Client: The target is a DUF5678 domain-containing protein from the Patescibacteria group.

Target sequence: MTKYKKYFQEMRGANQEAFKQFRKIHDLFATDRVRYQDDFNREGQKIMEIIQEWEKRLCSRMEGGKNSVYSANLSEKFRNEIRSEFPKIDLVGVRLTFAA

Starting antibody Fv: VH: QVQLVQSGAEVKKPGSSVKVSCKASGYIFFEQSTSWVRQAPGQGLEYLGYISDHDGDTNYNEKFKGRVTITADKSTSTAYMELSSLRSEDTAVYYCARPSRFSFSPNDIAVWGQGTMVTVSS VL: DVVMTQSPLSLPVTLGQPASISCRSSQSLVNSNGNTMLNWFQQRPGQSPRRLIYKLSNRDSGVPDRFSGSGSGTDFTLKISRVEAEDVGVYYCMQNLYLNPTFGQGTKLEIK

Structure prediction before any mutation:
């Protein structure tokens, strides 16, 4: 298992209930955006805060002088793991406008 | 720190198309979105749309739907905006913009390009 | 679309004095988590816009503390506690609660 995949698993393991709840609402939102948008954004904001904290830790331990390119690449791979599990994650916090 | 560098000014005739590029540069590049905003001379800001890098998903302001096409090339870290059927009213500075480093929100606007003047005249 | 209405559209101020710019939205900008999705941008003459404030009251990195944002779900204010010469420009509010963001018309701040 690669370092970024292991790191993703550690984050999920440390925050199991939050990710379980978000998985459930994320999948419902994917089927009916209008009905589940508010719950998706509420649970998703919790997940975004966790992801931001863990990503900052990942970057900070690698950033310092000549490590910045490495931490940017690792951060990108970490985000790709998140998007693989949660394809709609980028819509967290955004209210969708639906055509009449 | 991300910098957005846009292509140079263009002069176009009515009915033609323009394609503006926006290259992201700097030591940190994250898979995020690129938004496009325009500003007619002496006027305010008007949102055109965005593209999301990871799945190519786009969102267009309905006013421009059918005339605007936003694309991206991940291999060159470059986004493009093409506006077709140009009119004199499309004369404006066109900006690209991107979210802050750790934002997931595709419509977050934190970093702006230098702008590209597009002049449409006969 | 959410309509963003700024006032005043032109704001002459005396150097060193406070300035206040109002923005009103046609709909509440409060999301499901209680965050207000209202942003402020500054555009100096001849320059690209620069973000000052996000989520109602958070200053962006490098923005002086003389800038502050406040408001409710539909009525917002950008304050400059002591105007400096470099503050000349046009100020825009923007909502990004909805997928299609919308801007106010702009407020031109001038030194009189």
């Amino acid at each position: 298992m690669t370092k970024y995949k292991k790191y993703f698993q550690e984050m999920r393991g440390a925050n199991q209930e939050a990710f379980k709840q978000f998985r459930k609402i994320h999948d419902l939102f994917a089927t009916d955006r209008v009905r589940y948008q508010d719950d998706f954004n509420r649970e998703g904001q919790k997940i975004m805060e966790i992801i931001q904290e863990w990503e900052k830790r990942l970057c900070s331990r690698m950033e310092g002088g000549k490590n910045s390119v490495y931490s940017a690449n690792l951060s990108e791979k970490f985000r790709n793991e998140i998007r693989s599990e949660f394809p709609k994650i980028d819509l967290v916090g955004v209210r969708l406008t639906f055509a009449a | 720190q991300v910098q957005l560098v846009q292509s140079g000014a263009e002069v176009k005739k009515p009915g033609s198309s323009v394609k503006v590029s926006c290259k992201a540069s700097g030591y940190i590049f994250f898979e995020q979105s690129t938004s496009w905003v325009r500003q007619a001379p002496g006027q305010g800001l008007e949102y055109l749309g965005y593209i999301s890098d990871h799945d190519g998903d786009t969102n267009y302001n309905e006013k421009f739907k059918g005339r605007v096409t936003i694309t991206a090339d991940k291999s060159t870290s470059t986004a493009y905006m093409e506006l077709s059927s140009l009119r004199s009213e499309d004369t404006a500075v066109y900006y690209c913009a991107r979210p802050s480093r750790f934002s997931f929100s595709p419509n977050d606007i934190a970093v702006w390009g230098q702008g590209t003047m597009v002049t449409v005249s006969s | 679309d959410v309509v963003m209405t700024q006032s005043p559209l032109s704001l002459p101020v005396t150097l060193g004095q406070p300035a206040s710019i109002s923005c009103r939205s046609s709909q509440s900008l409060v999301n499901s988590n209680g965050n207000t999705m209202l942003n402020w941008f500054q555009q100096r003459p001849g320059q690209s816009p620069r973000r000052l404030i996000y989520k109602l009251s958070n200053r962006d990195s490098g923005v002086p503390d003389r800038f502050s944002g406040s408001g409710s779900g539909t009525d917002f204010t950008l304050k400059i506690s002591r105007v400096e010469a470099e503050d000349v420009g046009v100020y825009y509010c923007m909502q990004n609660l909805y997928l299609n963001p919308t801007f106010g018309q702009g407020t031109k701040l001038e030194i009189k």

Consultant: The structures and binding outcomes here all come from a model's predictions, and none is measured.

Client: Numbering each chain sequentially, what does heavy H54N do?

Consultant: Computed binding goes down. In CDR-H2, the histidine rests against target R83 and D90 and hydrogen bonds to D90. The smaller asparagine may not replace that packing, but its variant's pose is too uncertain to tell. The start remains the running best.

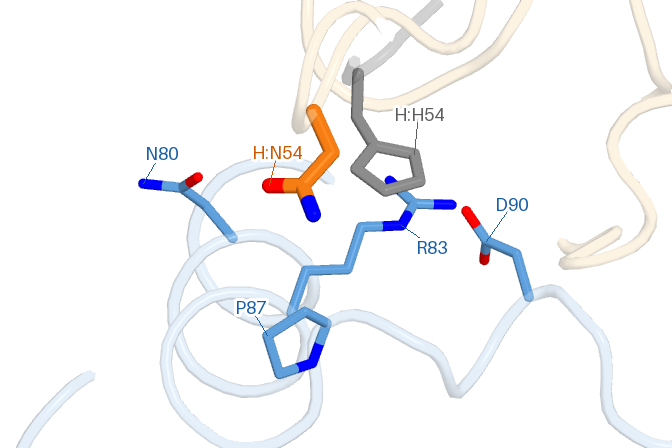
Heavy H54N near target R83 and D90, with the old side chain gray, the new one orange and target residues blue. Throughout, dashed lines are the polar contacts of just the one model drawn; only those that persist from model to model count as bonds in the text.

Client: What about heavy F104W, in CDR-H3?

Consultant: Computed binding goes up sharply, making this the running best. Both rings contact target M48, I51, R79 and I89, but tryptophan leaves D90 and reaches I82 and R83. Its larger surface probably fills this mostly hydrophobic site better. The pose also shifts: heavy D55 and D57 gain salt bridges to target K88 and R33, respectively, heavy E31 escapes the like charge of target E76, and heavy H54 loses its bond to target D90.

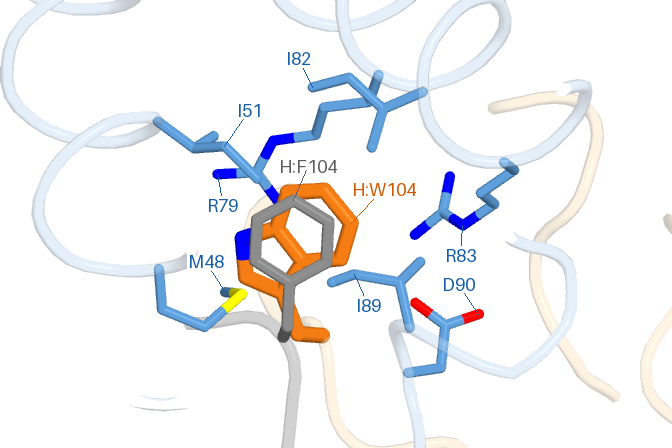
Heavy F104W among target M48, I51, R79, I82, R83 and I89.

Client: And heavy S105R, next door?

Consultant: It brings a large rise in computed binding and joins the running best. Serine only grazes target D90, whereas arginine hydrogen bonds to the backbone of target G93 and lies against V94. It forms no salt bridge, so reach and hydrogen bonding seem to be its assets. Light V2, Q27 and Y98 also pick up contacts with target F98.

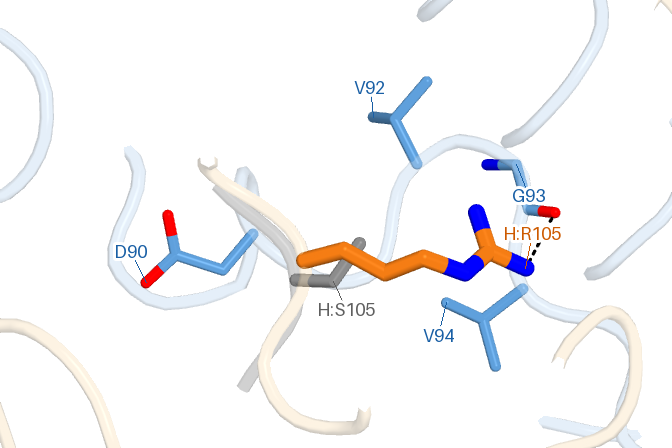
Heavy S105R beside target D90, G93 and V94.

Client: How does heavy P106I fare?

Consultant: Computed binding goes up, and the swap is carried forward. Isoleucine keeps proline's contact with target D90, adds L91, and forms a backbone-to-backbone hydrogen bond with D90. Proline has no backbone NH to donate, which may explain the gain. Elsewhere, heavy I28 settles against target N73 and K77 and makes a backbone hydrogen bond with E76, while heavy F30 and E31 lose theirs with the target.

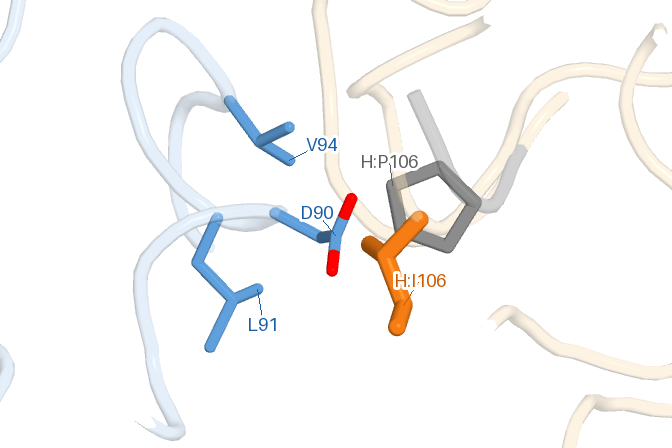
Heavy P106I with target D90, L91 and V94.

Client: What happens with light Y98I, in CDR-L3?

Consultant: Computed binding holds about level, so the running best keeps tyrosine. Either side chain lies against target R95, suggesting that this contact does not need an aromatic ring.

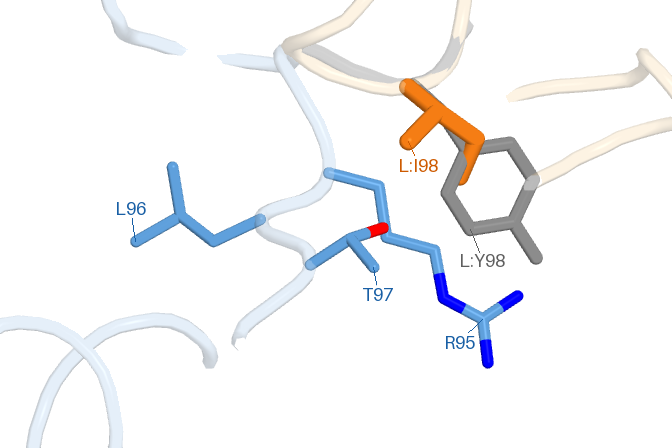
Light Y98I near target R95, L96 and T97.

Client: What does heavy R105A do?

Consultant: It sends computed binding down, and arginine stays. Alanine gives up the hydrogen bond to target G93 and the packing against V94, leaving only a faint touch on D90, much as serine does. Both short residues appear to lack the necessary reach. Heavy I28 and F29 also lose their backbone bonds with target E76.

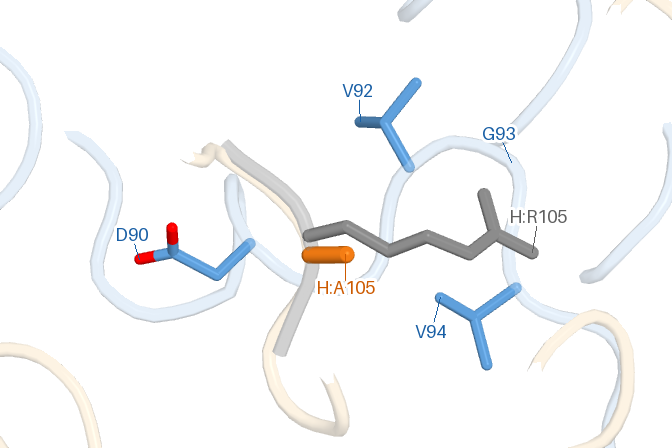
Heavy R105A with target D90, G93 and V94.

Client: And heavy Y50L, in CDR-H2?

Consultant: Computed binding drops steeply, so the swap is left behind. Tyrosine just brushes target L91, and leucine has no consistent target contact. Heavy I28 and F29 again lose their bonds with target E76. The direct contacts do not explain so large a fall; perhaps tyrosine supports the neighbouring binding loops.

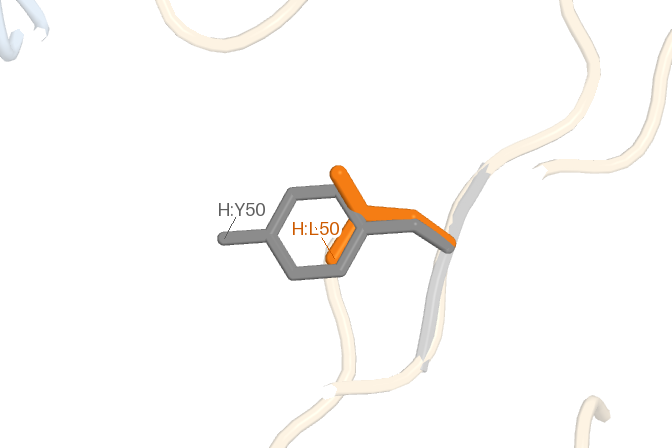
Heavy Y50L, with the old binder overlaid on the new pose and no target residue close enough to draw.

Client: How about heavy F29T, in CDR-H1?

Consultant: There is little change in computed binding. Threonine keeps the backbone bond with target E76 and the contact with N80, while trading the ring's packing against K77 for another hydrogen bond to E76. Those changes may offset each other. The running best retains phenylalanine.

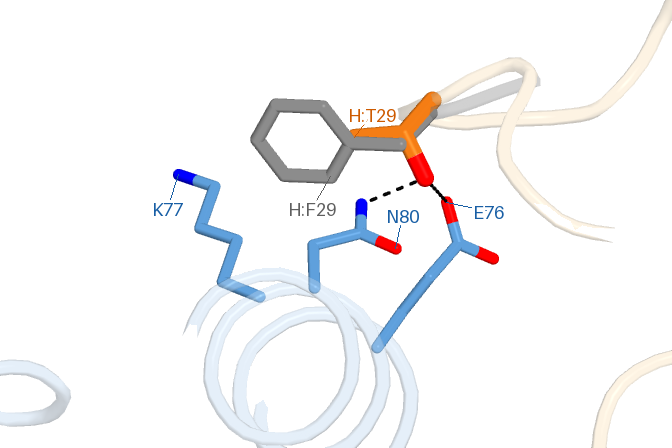
Heavy F29T beside target E76, K77 and N80.

Client: What comes of heavy F102K, in CDR-H3?

Consultant: Computed binding stays about the same, and the swap is not kept. Lysine loses the ring's packing against target A72, S75 and R79 but preserves the backbone hydrogen bond with R79. New contacts, including heavy H54 with target S84 and light N31 with target G93, may compensate. Heavy I28 and F29 lose their bonds with target E76 here too, so that loss alone is a poor explanation for drops in other variants.

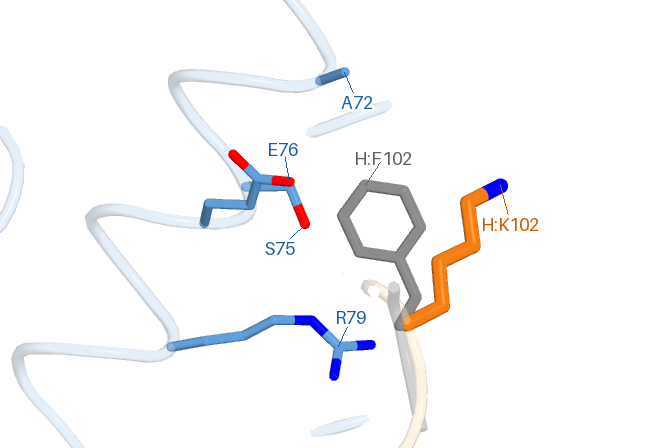
Heavy F102K near target A72, S75 and R79.

Client: And the heavy F29N variant?

Consultant: It leaves computed binding roughly unchanged. Asparagine only skims target E76 and N80, without phenylalanine's packing or backbone bond, while heavy R101 gains packing against target E76. Together with threonine, this suggests that the ring is dispensable. The running best stays as it is.

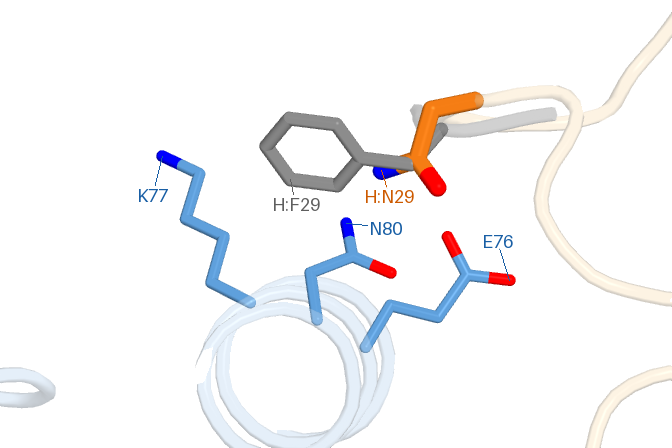
Heavy F29N with target E76, K77 and N80.

Client: What does heavy N107D do in CDR-H3?

Consultant: Computed binding goes down a long way, so asparagine stays. Both residues make only glancing contact with target V94, and although the CDR-H1 bonds from heavy I28 and F29 disappear again, the contacts do not account for the size of the drop. Aspartate has nearly the same shape, so its added charge or missing hydrogen bond donor could be responsible.

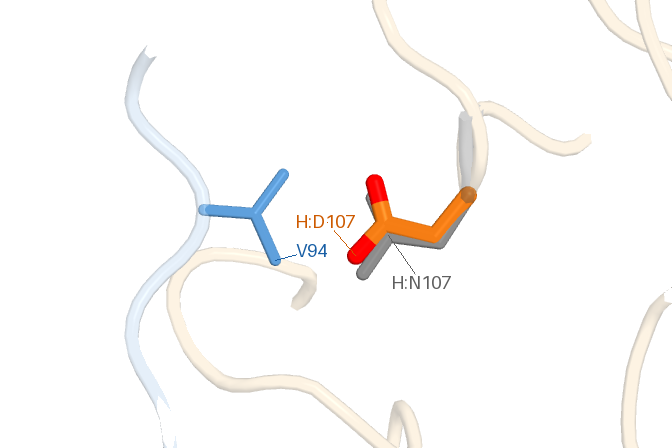
Heavy N107D beside target V94.

Client: What about the opposite charge, heavy N107R?

Consultant: Here too, computed binding falls sharply, and the running best is unchanged. Arginine packs against target V94 more fully than asparagine, but the pose moves. Heavy E31 ends up near the like-charged target E76, and heavy I28 and F29 lose their bonds to it. Since both charges fare badly, this position may need a compact, neutral side chain to maintain the loop's shape.

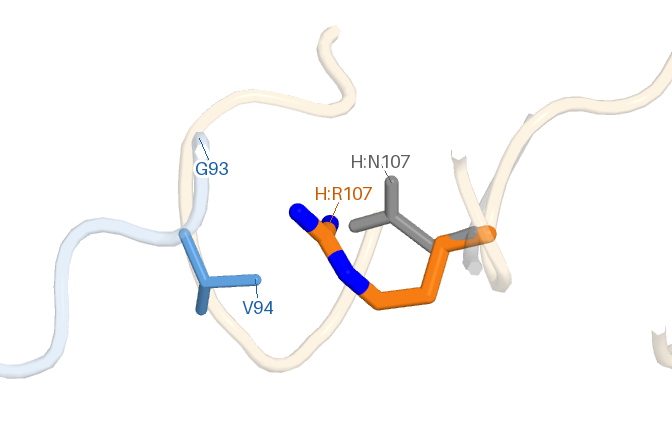
Heavy N107R near target G93 and V94, with the old binder overlaid on the new pose.

Client: How does light N31T, in CDR-L1, compare?

Consultant: Computed binding hardly moves. Asparagine lightly touches target G93 and threonine makes no lasting contact, so there is apparently little to lose. The swap is not carried forward.

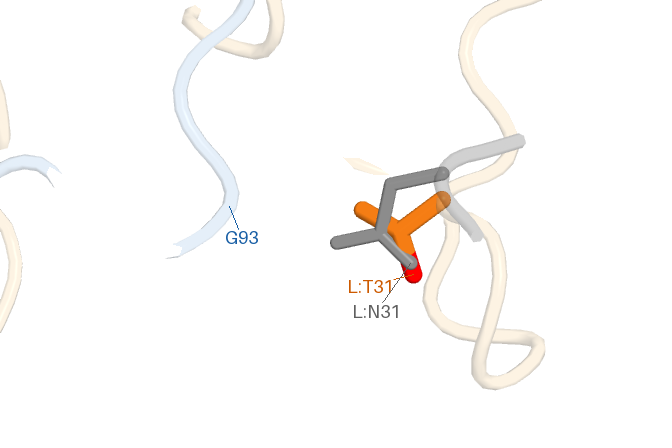
Light N31T beside target G93.

Client: And heavy Y27N, in CDR-H1?

Consultant: The variant is about even with the running best in computed binding, and tyrosine stays. Either residue merely grazes target E76, which fits a peripheral position. Nearby, heavy R101 gains packing against target E76 as heavy F29 loses its bond to it.

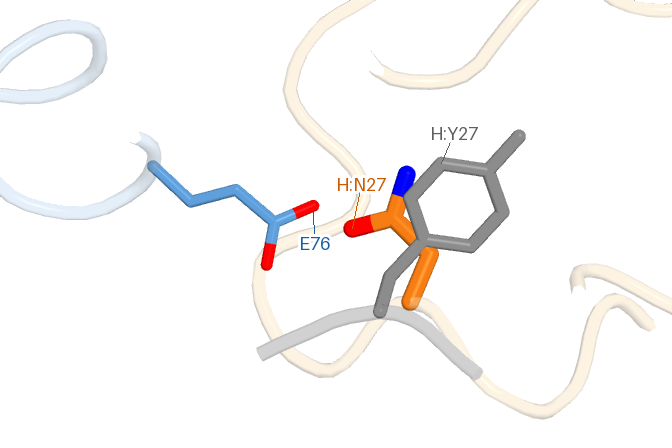
Heavy Y27N near target E76.

Client: What happens with heavy E31T?

Consultant: Computed binding is essentially steady, so glutamate remains. It rests against target N80 and R83, which the shorter threonine scarcely reaches. That packing seems to contribute little in this pose.

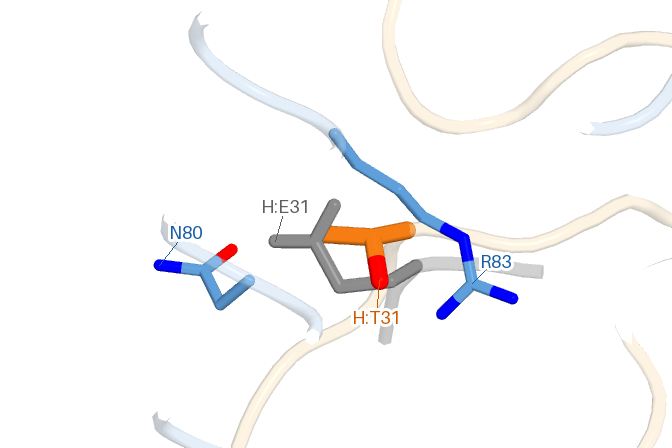
Heavy E31T with target N80 and R83.

Client: Which variant is best overall?

Consultant: The one combining heavy F104W, S105R and P106I. Its computed binding is far above the start's, and its interface is predicted with confidence.

Its sequence: VH: QVQLVQSGAEVKKPGSSVKVSCKASGYIFFEQSTSWVRQAPGQGLEYLGYISDHDGDTNYNEKFKGRVTITADKSTSTAYMELSSLRSEDTAVYYCARPSRFSWRINDIAVWGQGTMVTVSS VL: DVVMTQSPLSLPVTLGQPASISCRSSQSLVNSNGNTMLNWFQQRPGQSPRRLIYKLSNRDSGVPDRFSGSGSGTDFTLKISRVEAEDVGVYYCMQNLYLNPTFGQGTKLEIK

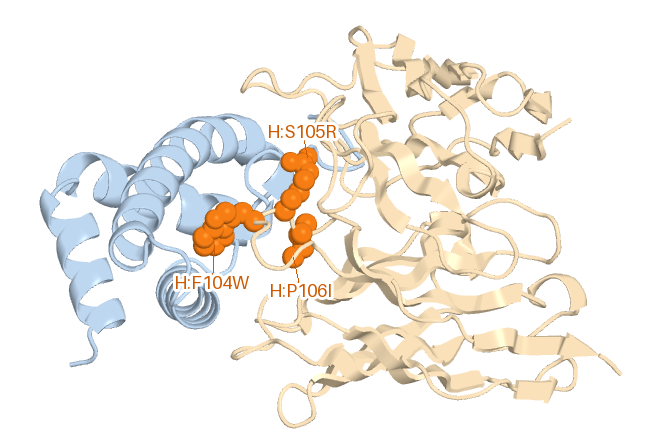
The whole final complex, with the target pale blue, the binder pale orange and side chains that differ from the start as orange spheres.

Client: So what does this target want from a binder?

Consultant: The predictions favor an interface centred on CDR-H3. Heavy 104 does best with a large aromatic against target M48, I51, I82 and I89. Heavy 105 suits a long hydrogen bond donor that reaches target G93 and V94. Heavy 106 suits a hydrophobic residue that contacts target L91 and has its backbone free to bond with D90.

Around that core, heavy D55 and D57 pair with target K88, heavy R101 pairs with target E76, and light L97 and L99 bond backbone to backbone with target R95, though no swap tests these. Heavy 27, 29, 31 and 102 and light 31 and 98 tolerate the replacements tried, without a clear gain.

The predictions also favor keeping heavy H54, Y50 and N107, even though the latter two hardly touch the target. On the heavy chain, they argue against asparagine at 54, a short side chain at 105 and proline at 106, and strongly against leucine at 50 or either aspartate or arginine at 107.